User: The target is the cytotoxic translational repressor of a toxin-antitoxin stability system from Enterobacterales.

Target sequence: MDYLEFIETTSFSKVRKELMEDDEFQELQNYLLKNHEKGDTLSHTGGCKKIRWNRQGMGKQGGVRVIYYVRLLSGRLYLLLVYPKNAKSDLTGKEKTILKSISQQFL

Starting nanobody sequence: DVQLVESGGGLVQPGGSLRLSCAASGFDSSIVLVGWFRQAPGKEREFIGAIEYDGDLRFYAVSVKGRFTISRDNSKNTLYLQMNSLRPEDTAVYYCAALRGWPLPGGDNFYWGQGTLVTVSS

Here is the predicted structure of the unmutated complex.
Amino acid sequence: MDYLEFIETTSFSKVRKELMEDDEFQELQNYLLKNHEKGDTLSHTGGCKKIRWNRQGMGKQGGVRVIYYVRLLSGRLYLLLVYPKNAKSDLTGKEKTILKSISQQFL
Amino acid sequence: DVQLVESGGGLVQPGGSLRLSCAASGFDSSIVLVGWFRQAPGKEREFIGAIEYDGDLRFYAVSVKGRFTISRDNSKNTLYLQMNSLRPEDTAVYYCAALRGWPLPGGDNFYWGQGTLVTVSS
Repeated sequence: MDYLEFIETTSFSKVRKELMEDDEFQELQNYLLKNHEKGDTLSHTGGCKKIRWNRQGMGKQGGVRVIYYVRLLSGRLYLLLVYPKNAKSDLTGKEKTILKSISQQFL
Repeated sequence: DVQLVESGGGLVQPGGSLRLSCAASGFDSSIVLVGWFRQAPGKEREFIGAIEYDGDLRFYAVSVKGRFTISRDNSKNTLYLQMNSLRPEDTAVYYCAALRGWPLPGGDNFYWGQGTLVTVSS
């Protein structure tokens, strides 16, 4: 697959603009284009995935988590949430239920 | 302080309709989603649906899709849940909720109202 349409939720856009510059966001998108299958599948989310991303120039404390969903039949990758690693250890059951409802909306 | 106050609950017959309201105040820029959960006696809170606070995405749990609609009046800071074709299994306490985009350390990212009871019974 050499092409995916990247779609940001408003929730993702709002937070990623505080966390990374546009050039770094482009690098994240390039990484996901080639490597989206390598993300950790989140149980009970309808197939959402999580990756770790290290922001440039931030060292070990610059890590973020990116939650996304890939719908291969439509050639789309949905960027759902992003947050710094030190702000949250795990998604709660309620958060996973929300992610499941969002992923089901894209079927 | 974020505050959410639900109203509009009551007794309704099966097949009937009811509209719940949620008056919101004290939101800051961290709020990304607003929506509804419900809790039936002896069960965990169940997600119903949500909308993006600053966007157009709306989404619903399968159990209510096609019967329930979430809307918002921007001028009044009020979230609504229109419930149609109600069934006895929709009986629950309904909670308005707001979700932060940045998780709180060691905690839940949700703000909750106190709930409003909906009883669907003949």

Model: All structures and binding changes discussed here are computational predictions, not experimental observations.

User: The first trial is L33N, in CDR1, where the binder's Leu33 grazes the target's Ser11 and Ile98. Is it an upgrade?

Model: No, it is predicted to be a large downgrade, so the starting design remains the incumbent. The variant has no reliable binding pose. Leucine may support the nonpolar surface beside target Ile98 in a way that polar asparagine cannot.

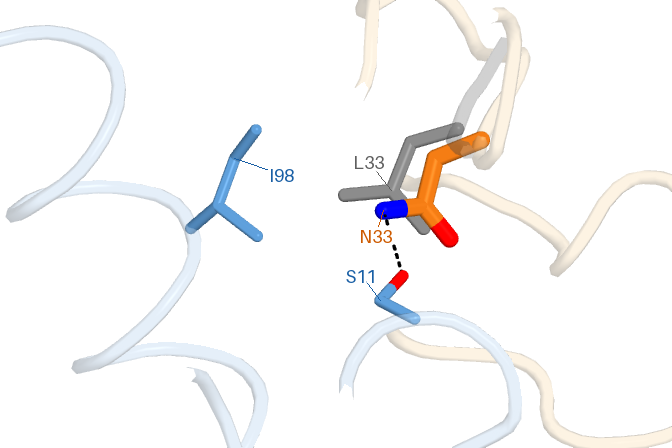
L33N, with the old side chain in gray, the new one in orange, and target Ser11 and Ile98 in blue. Throughout, dashed lines are the polar contacts of just the one model drawn; the description keeps to bonds found in a majority of the models.

User: In CDR3, the binder's Asn109 hydrogen-bonds to target Glu95. Which binds more strongly, N109T or the incumbent?

Model: The incumbent, by a wide predicted margin. The variant cannot be placed with confidence. Threonine can also donate a hydrogen bond, but its shorter, branched side chain probably lacks the reach of the amide.

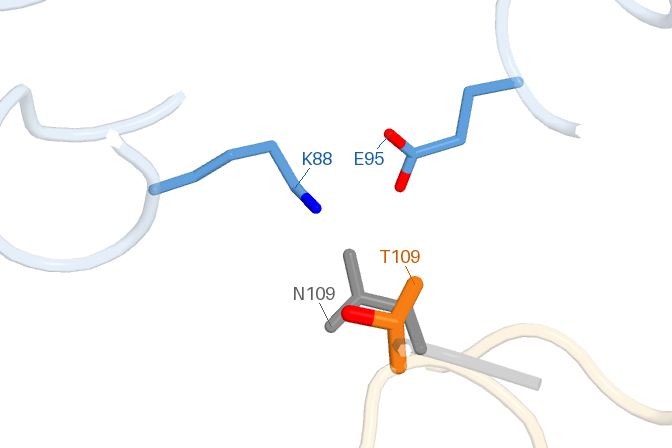
N109T with target Lys88 and Glu95.

User: Binder Leu57, in CDR2, lightly touches target Thr9, Ile102 and Gln105. Does L57T weaken the interaction?

Model: Yes, the modelled interaction weakens sharply, and no dependable pose emerges. A smaller, more polar residue may leave the hydrophobic surface around target Ile102 poorly covered.

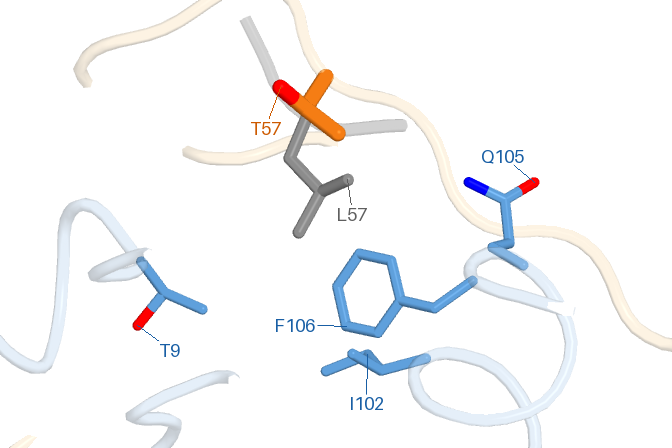
L57T with target Thr9, Ile102, Gln105 and Phe106.

User: Is L57F, replacing that same lightly engaged leucine, an upgrade?

Model: No, more of a predicted sidegrade, so leucine stays. Phe57 rests against target Ile102 and Phe106, while binder Trp102 loses contact with target Leu19. Taken with the threonine result, this suggests that the position needs hydrophobic bulk and that leucine supplies enough.

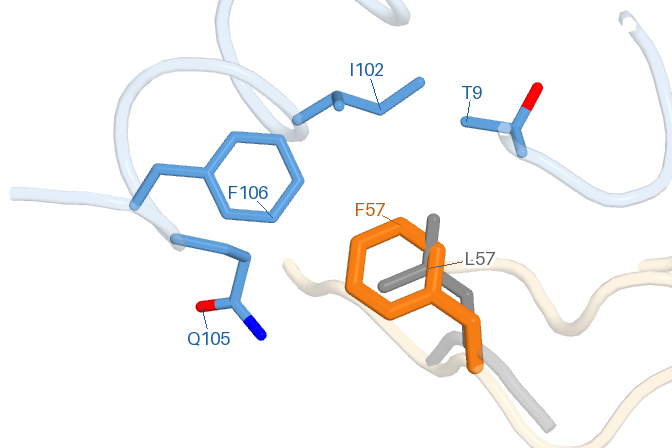
L57F with target Thr9, Ile102, Gln105 and Phe106.

User: Asp54, in the binder's CDR2, forms a salt bridge with target Lys14. How does D54S rank against the incumbent?

Model: The incumbent is expected to bind far more strongly. The variant's placement is uncertain, but neutral serine cannot supply the charge that pairs with the lysine, which is the likely cost.

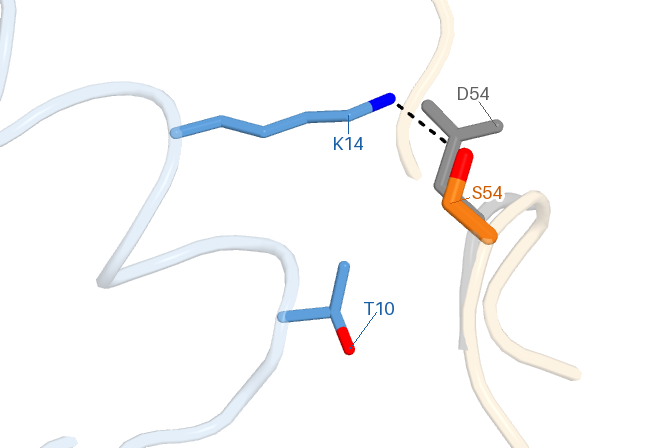
D54S with target Thr10 and Lys14.

User: Binder Val32, in CDR1, sits against target Ser11. Does V32N weaken the interaction?

Model: Yes, it is predicted to weaken it. Asn32 only brushes target Ser11 and Lys14, and binder Trp102 loses its contact with target Leu19. The amide seems to give up valine's packing without earning a hydrogen bond in return.

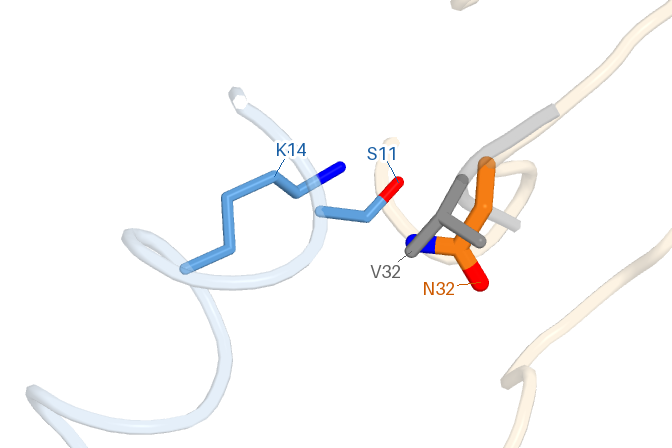
V32N with target Ser11 and Lys14.

User: Pro105, in the binder's CDR3, makes only glancing contact with target Ala87. Is P105S an upgrade?

Model: No, it is a steep computed downgrade, with no trustworthy pose. So slight a contact does not explain the loss. Proline's ring may hold the loop in a shape that the more flexible serine fails to maintain.

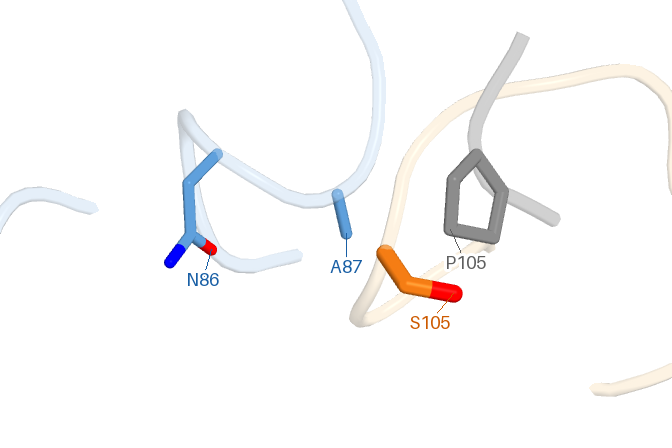
P105S laid onto the incumbent's pose, with target Asn86 and Ala87.

User: Its neighbor, binder Leu104, also just reaches target Ala87. Which binds more strongly, L104Y or the incumbent?

Model: Neither; they look equivalent in the predictions, and leucine is kept. Tyr104 finds no lasting target contact, and the backbone hydrogen bond from binder Arg58 to target Gln105 drops out. This side chain probably faces solvent, where a ring has room but little to do.

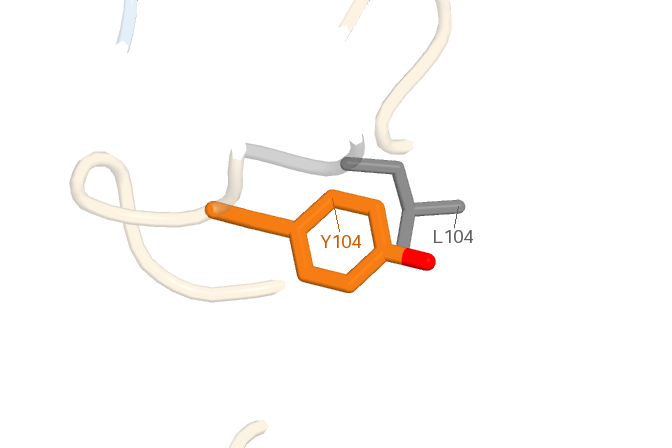
L104Y, with the old binder laid onto the new pose and no target residue close enough to draw.

User: Binder Pro103, also in CDR3, lies against target Ala87 and Lys88. Does P103I weaken the interaction?

Model: Yes, predicted binding falls a long way, and the variant has no convincing pose. Isoleucine is nonpolar too, so proline's compact shape or backbone constraint is probably what suits this target loop.

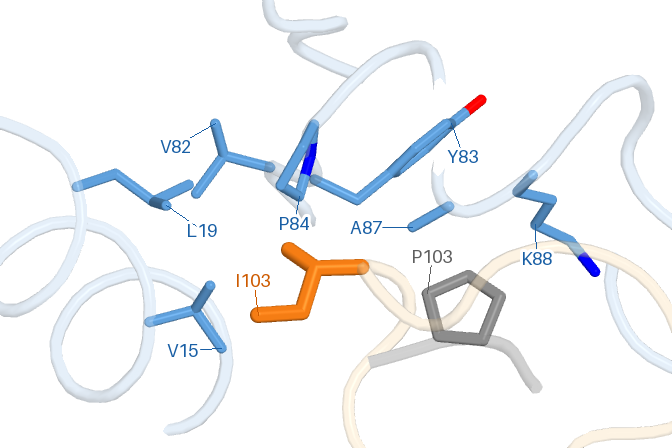
P103I laid onto the incumbent's pose, with target residues including Pro84, Ala87 and Lys88.

User: Glu52, in the binder's CDR2, hydrogen-bonds to the backbone of target Thr10 and Ser11. It also bonds to the Thr10 side chain and packs against that residue. Is E52A an upgrade?

Model: No, a major downgrade is predicted, and the binding geometry becomes uncertain. Alanine's methyl group cannot accept hydrogen bonds, so the change likely removes an anchor at the start of this target helix.

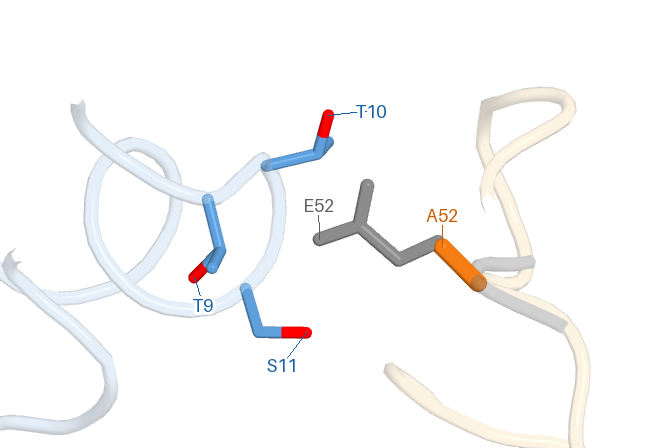
E52A laid onto the incumbent's pose, with target Thr9, Thr10 and Ser11.

User: Binder Leu99, in CDR3, skims target Glu95 and Ile98. How does L99Y rank against the incumbent?

Model: The variant appears far stronger in the predictions and becomes the incumbent. Tyr99 both packs against target Glu95 and hydrogen-bonds to it, while binder Leu57 gains contact with target Phe106. The ring plausibly fills space that leucine leaves open and carries its hydroxyl within reach of the glutamate.

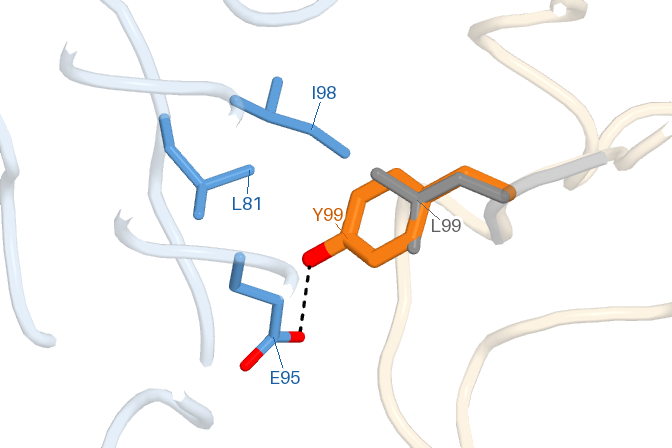
L99Y with target Leu81, Glu95 and Ile98.

User: With L99Y in place, binder Val32 rests on target Ser11 and makes a backbone hydrogen bond to it. Does V32L weaken the interaction?

Model: No, the modelled interaction tightens, making V32L/L99Y the incumbent. Leu32 lies across target Ser11, Lys14 and Val15, although the backbone bond is no longer seen. Given the loss with asparagine, broader nonpolar coverage of this helix is the likely benefit.

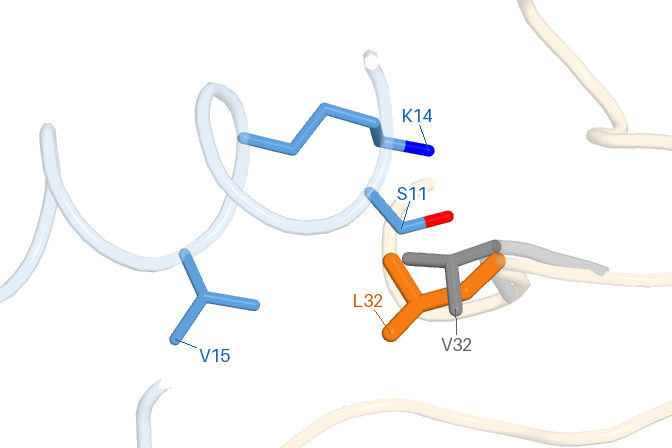
V32L with target Ser11, Lys14 and Val15.

User: Binder Glu52 now hydrogen-bonds to the backbones and side chains of target Thr10 and Ser11, still packing against Thr10. Is E52T an upgrade?

Model: No, it is computed to be a severe downgrade, without a reliable pose. Since threonine and alanine both fare badly, the site probably needs glutamate's reach and carboxylate, which a short hydroxyl side chain cannot imitate.

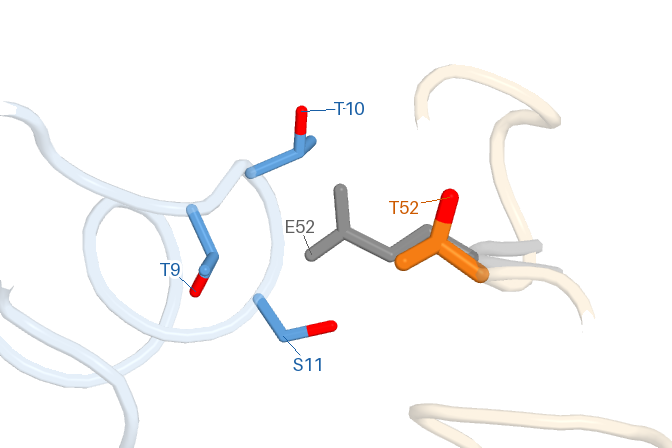
E52T with target Thr9, Thr10 and Ser11.

User: Binder Leu104 has no persistent target contact in this incumbent. Which binds more strongly, L104M or the incumbent?

Model: Neither; predicted binding is about equal, so the change is not kept. Met104 merely grazes target Ala87. As with tyrosine, the position seems too peripheral for an exchange of bulky side chains to matter.

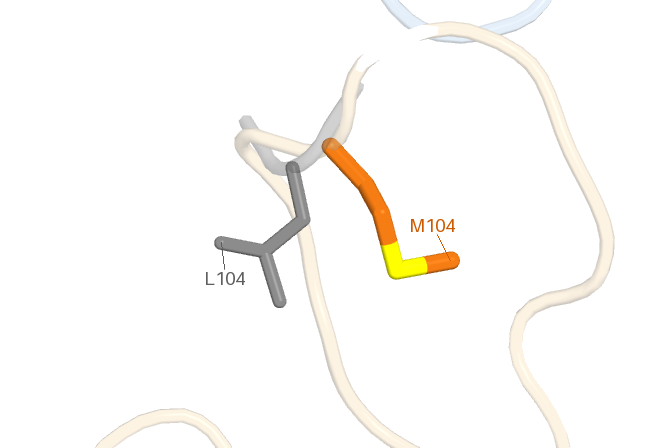
L104M, with no target residue close enough to draw.

User: Binder Tyr99 packs against target Glu95 and hydrogen-bonds to it. Does Y99K weaken the interaction?

Model: Yes, greatly, according to the predictions. Lys99 still packs against target Glu95 and even forms a salt bridge with it, but binder Asn109 loses the hydrogen bond it makes to target Lys88 in the incumbent. A flexible charged chain apparently cannot replace the rigid ring, and it may also be repelled by that target lysine.

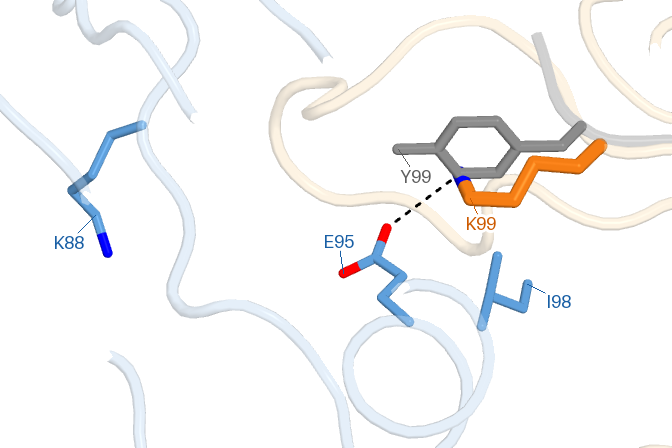
Y99K with target Lys88, Glu95 and Ile98.

User: Trp102, in the binder's CDR3, now leans on target Pro84. Is W102E an upgrade?

Model: No, more of a sidegrade in predicted binding, and tryptophan stays. Glu102 makes no stable contact with the target. That so drastic a change matters so little suggests the tryptophan's packing contributes little in this incumbent.

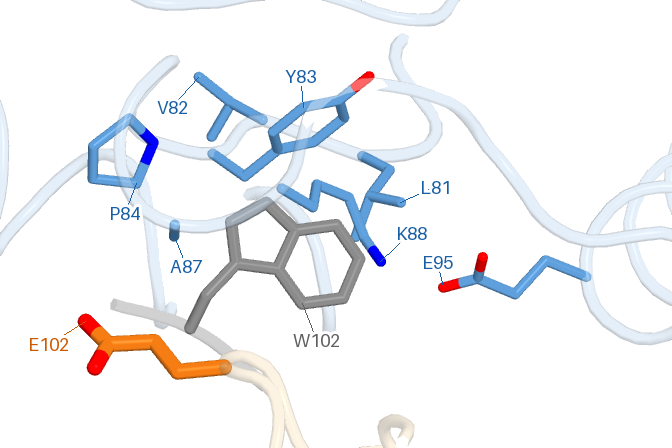
W102E with target residues including Tyr83, Pro84, Ala87 and Lys88.

User: Y99T replaces the binder tyrosine that packs against and hydrogen-bonds to target Glu95. How does it rank against the incumbent?

Model: The incumbent is predicted to bind much more strongly. Thr99 has no consistent target contact, and the pose shifts. Binder Pro105 gains packing against target Lys88, but binder Phe47 leaves target Thr97. The hydrogen bonds from the binder's Arg58 backbone to target Gln105 and from binder Asn109 to target Lys88 also disappear. Threonine is probably too short to span the gap that tyrosine fills.

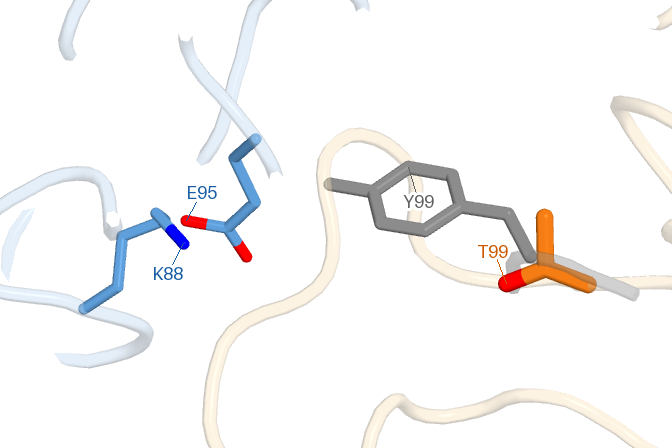
Y99T with target Lys88 and Glu95.

User: Which design is best overall?

Model: V32L/L99Y, which is predicted to bind far better than the starting nanobody and has a confidently modelled interface.

Its sequence: DVQLVESGGGLVQPGGSLRLSCAASGFDSSILLVGWFRQAPGKEREFIGAIEYDGDLRFYAVSVKGRFTISRDNSKNTLYLQMNSLRPEDTAVYYCAAYRGWPLPGGDNFYWGQGTLVTVSS

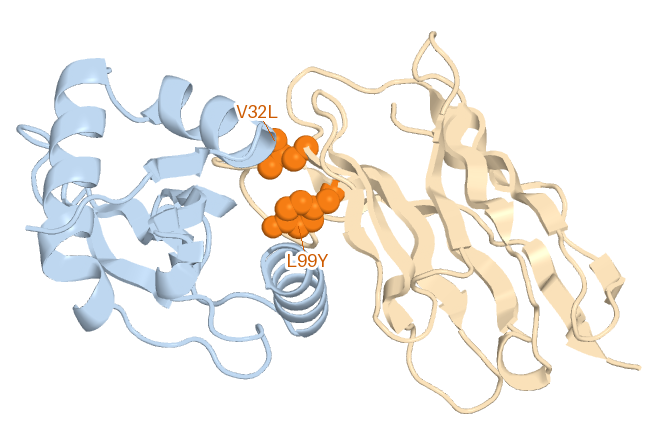
The whole final complex, with the target in pale blue, the binder in pale orange and the V32L/L99Y side chains as orange spheres.

User: What does this target want from a binder?

Model: The predictions favor a grip on two helical surfaces. Along target Thr10 to Val15, they favor glutamate at binder position 52 for hydrogen bonding, aspartate at 54 to pair with target Lys14, and leucine at 32 for nonpolar coverage. The backbones of binder Ser29 and Ile31 also hold that lysine.

Along target Lys94 to Gln105, they favor tyrosine at binder position 99, combining packing with a hydrogen bond to target Glu95. Binder Phe37, Phe47, Phe59, Phe110 and Trp112 form an aromatic surface against this helix, though no trial tests them. Binder Pro103 and Asn109 meet the target loop at Ala87 and Lys88, and both look worth keeping.

The predictions argue against shortening the acidic anchors, putting asparagine at binder position 32, or trading Tyr99 for a small residue or for lysine, despite its salt bridge. They also disfavor small polar replacements for binder Leu33, Leu57 and Pro105, however light their contacts. Binder positions 102 and 104 tolerate the changes tried, and 57 accepts phenylalanine, but none of these brings a predicted gain.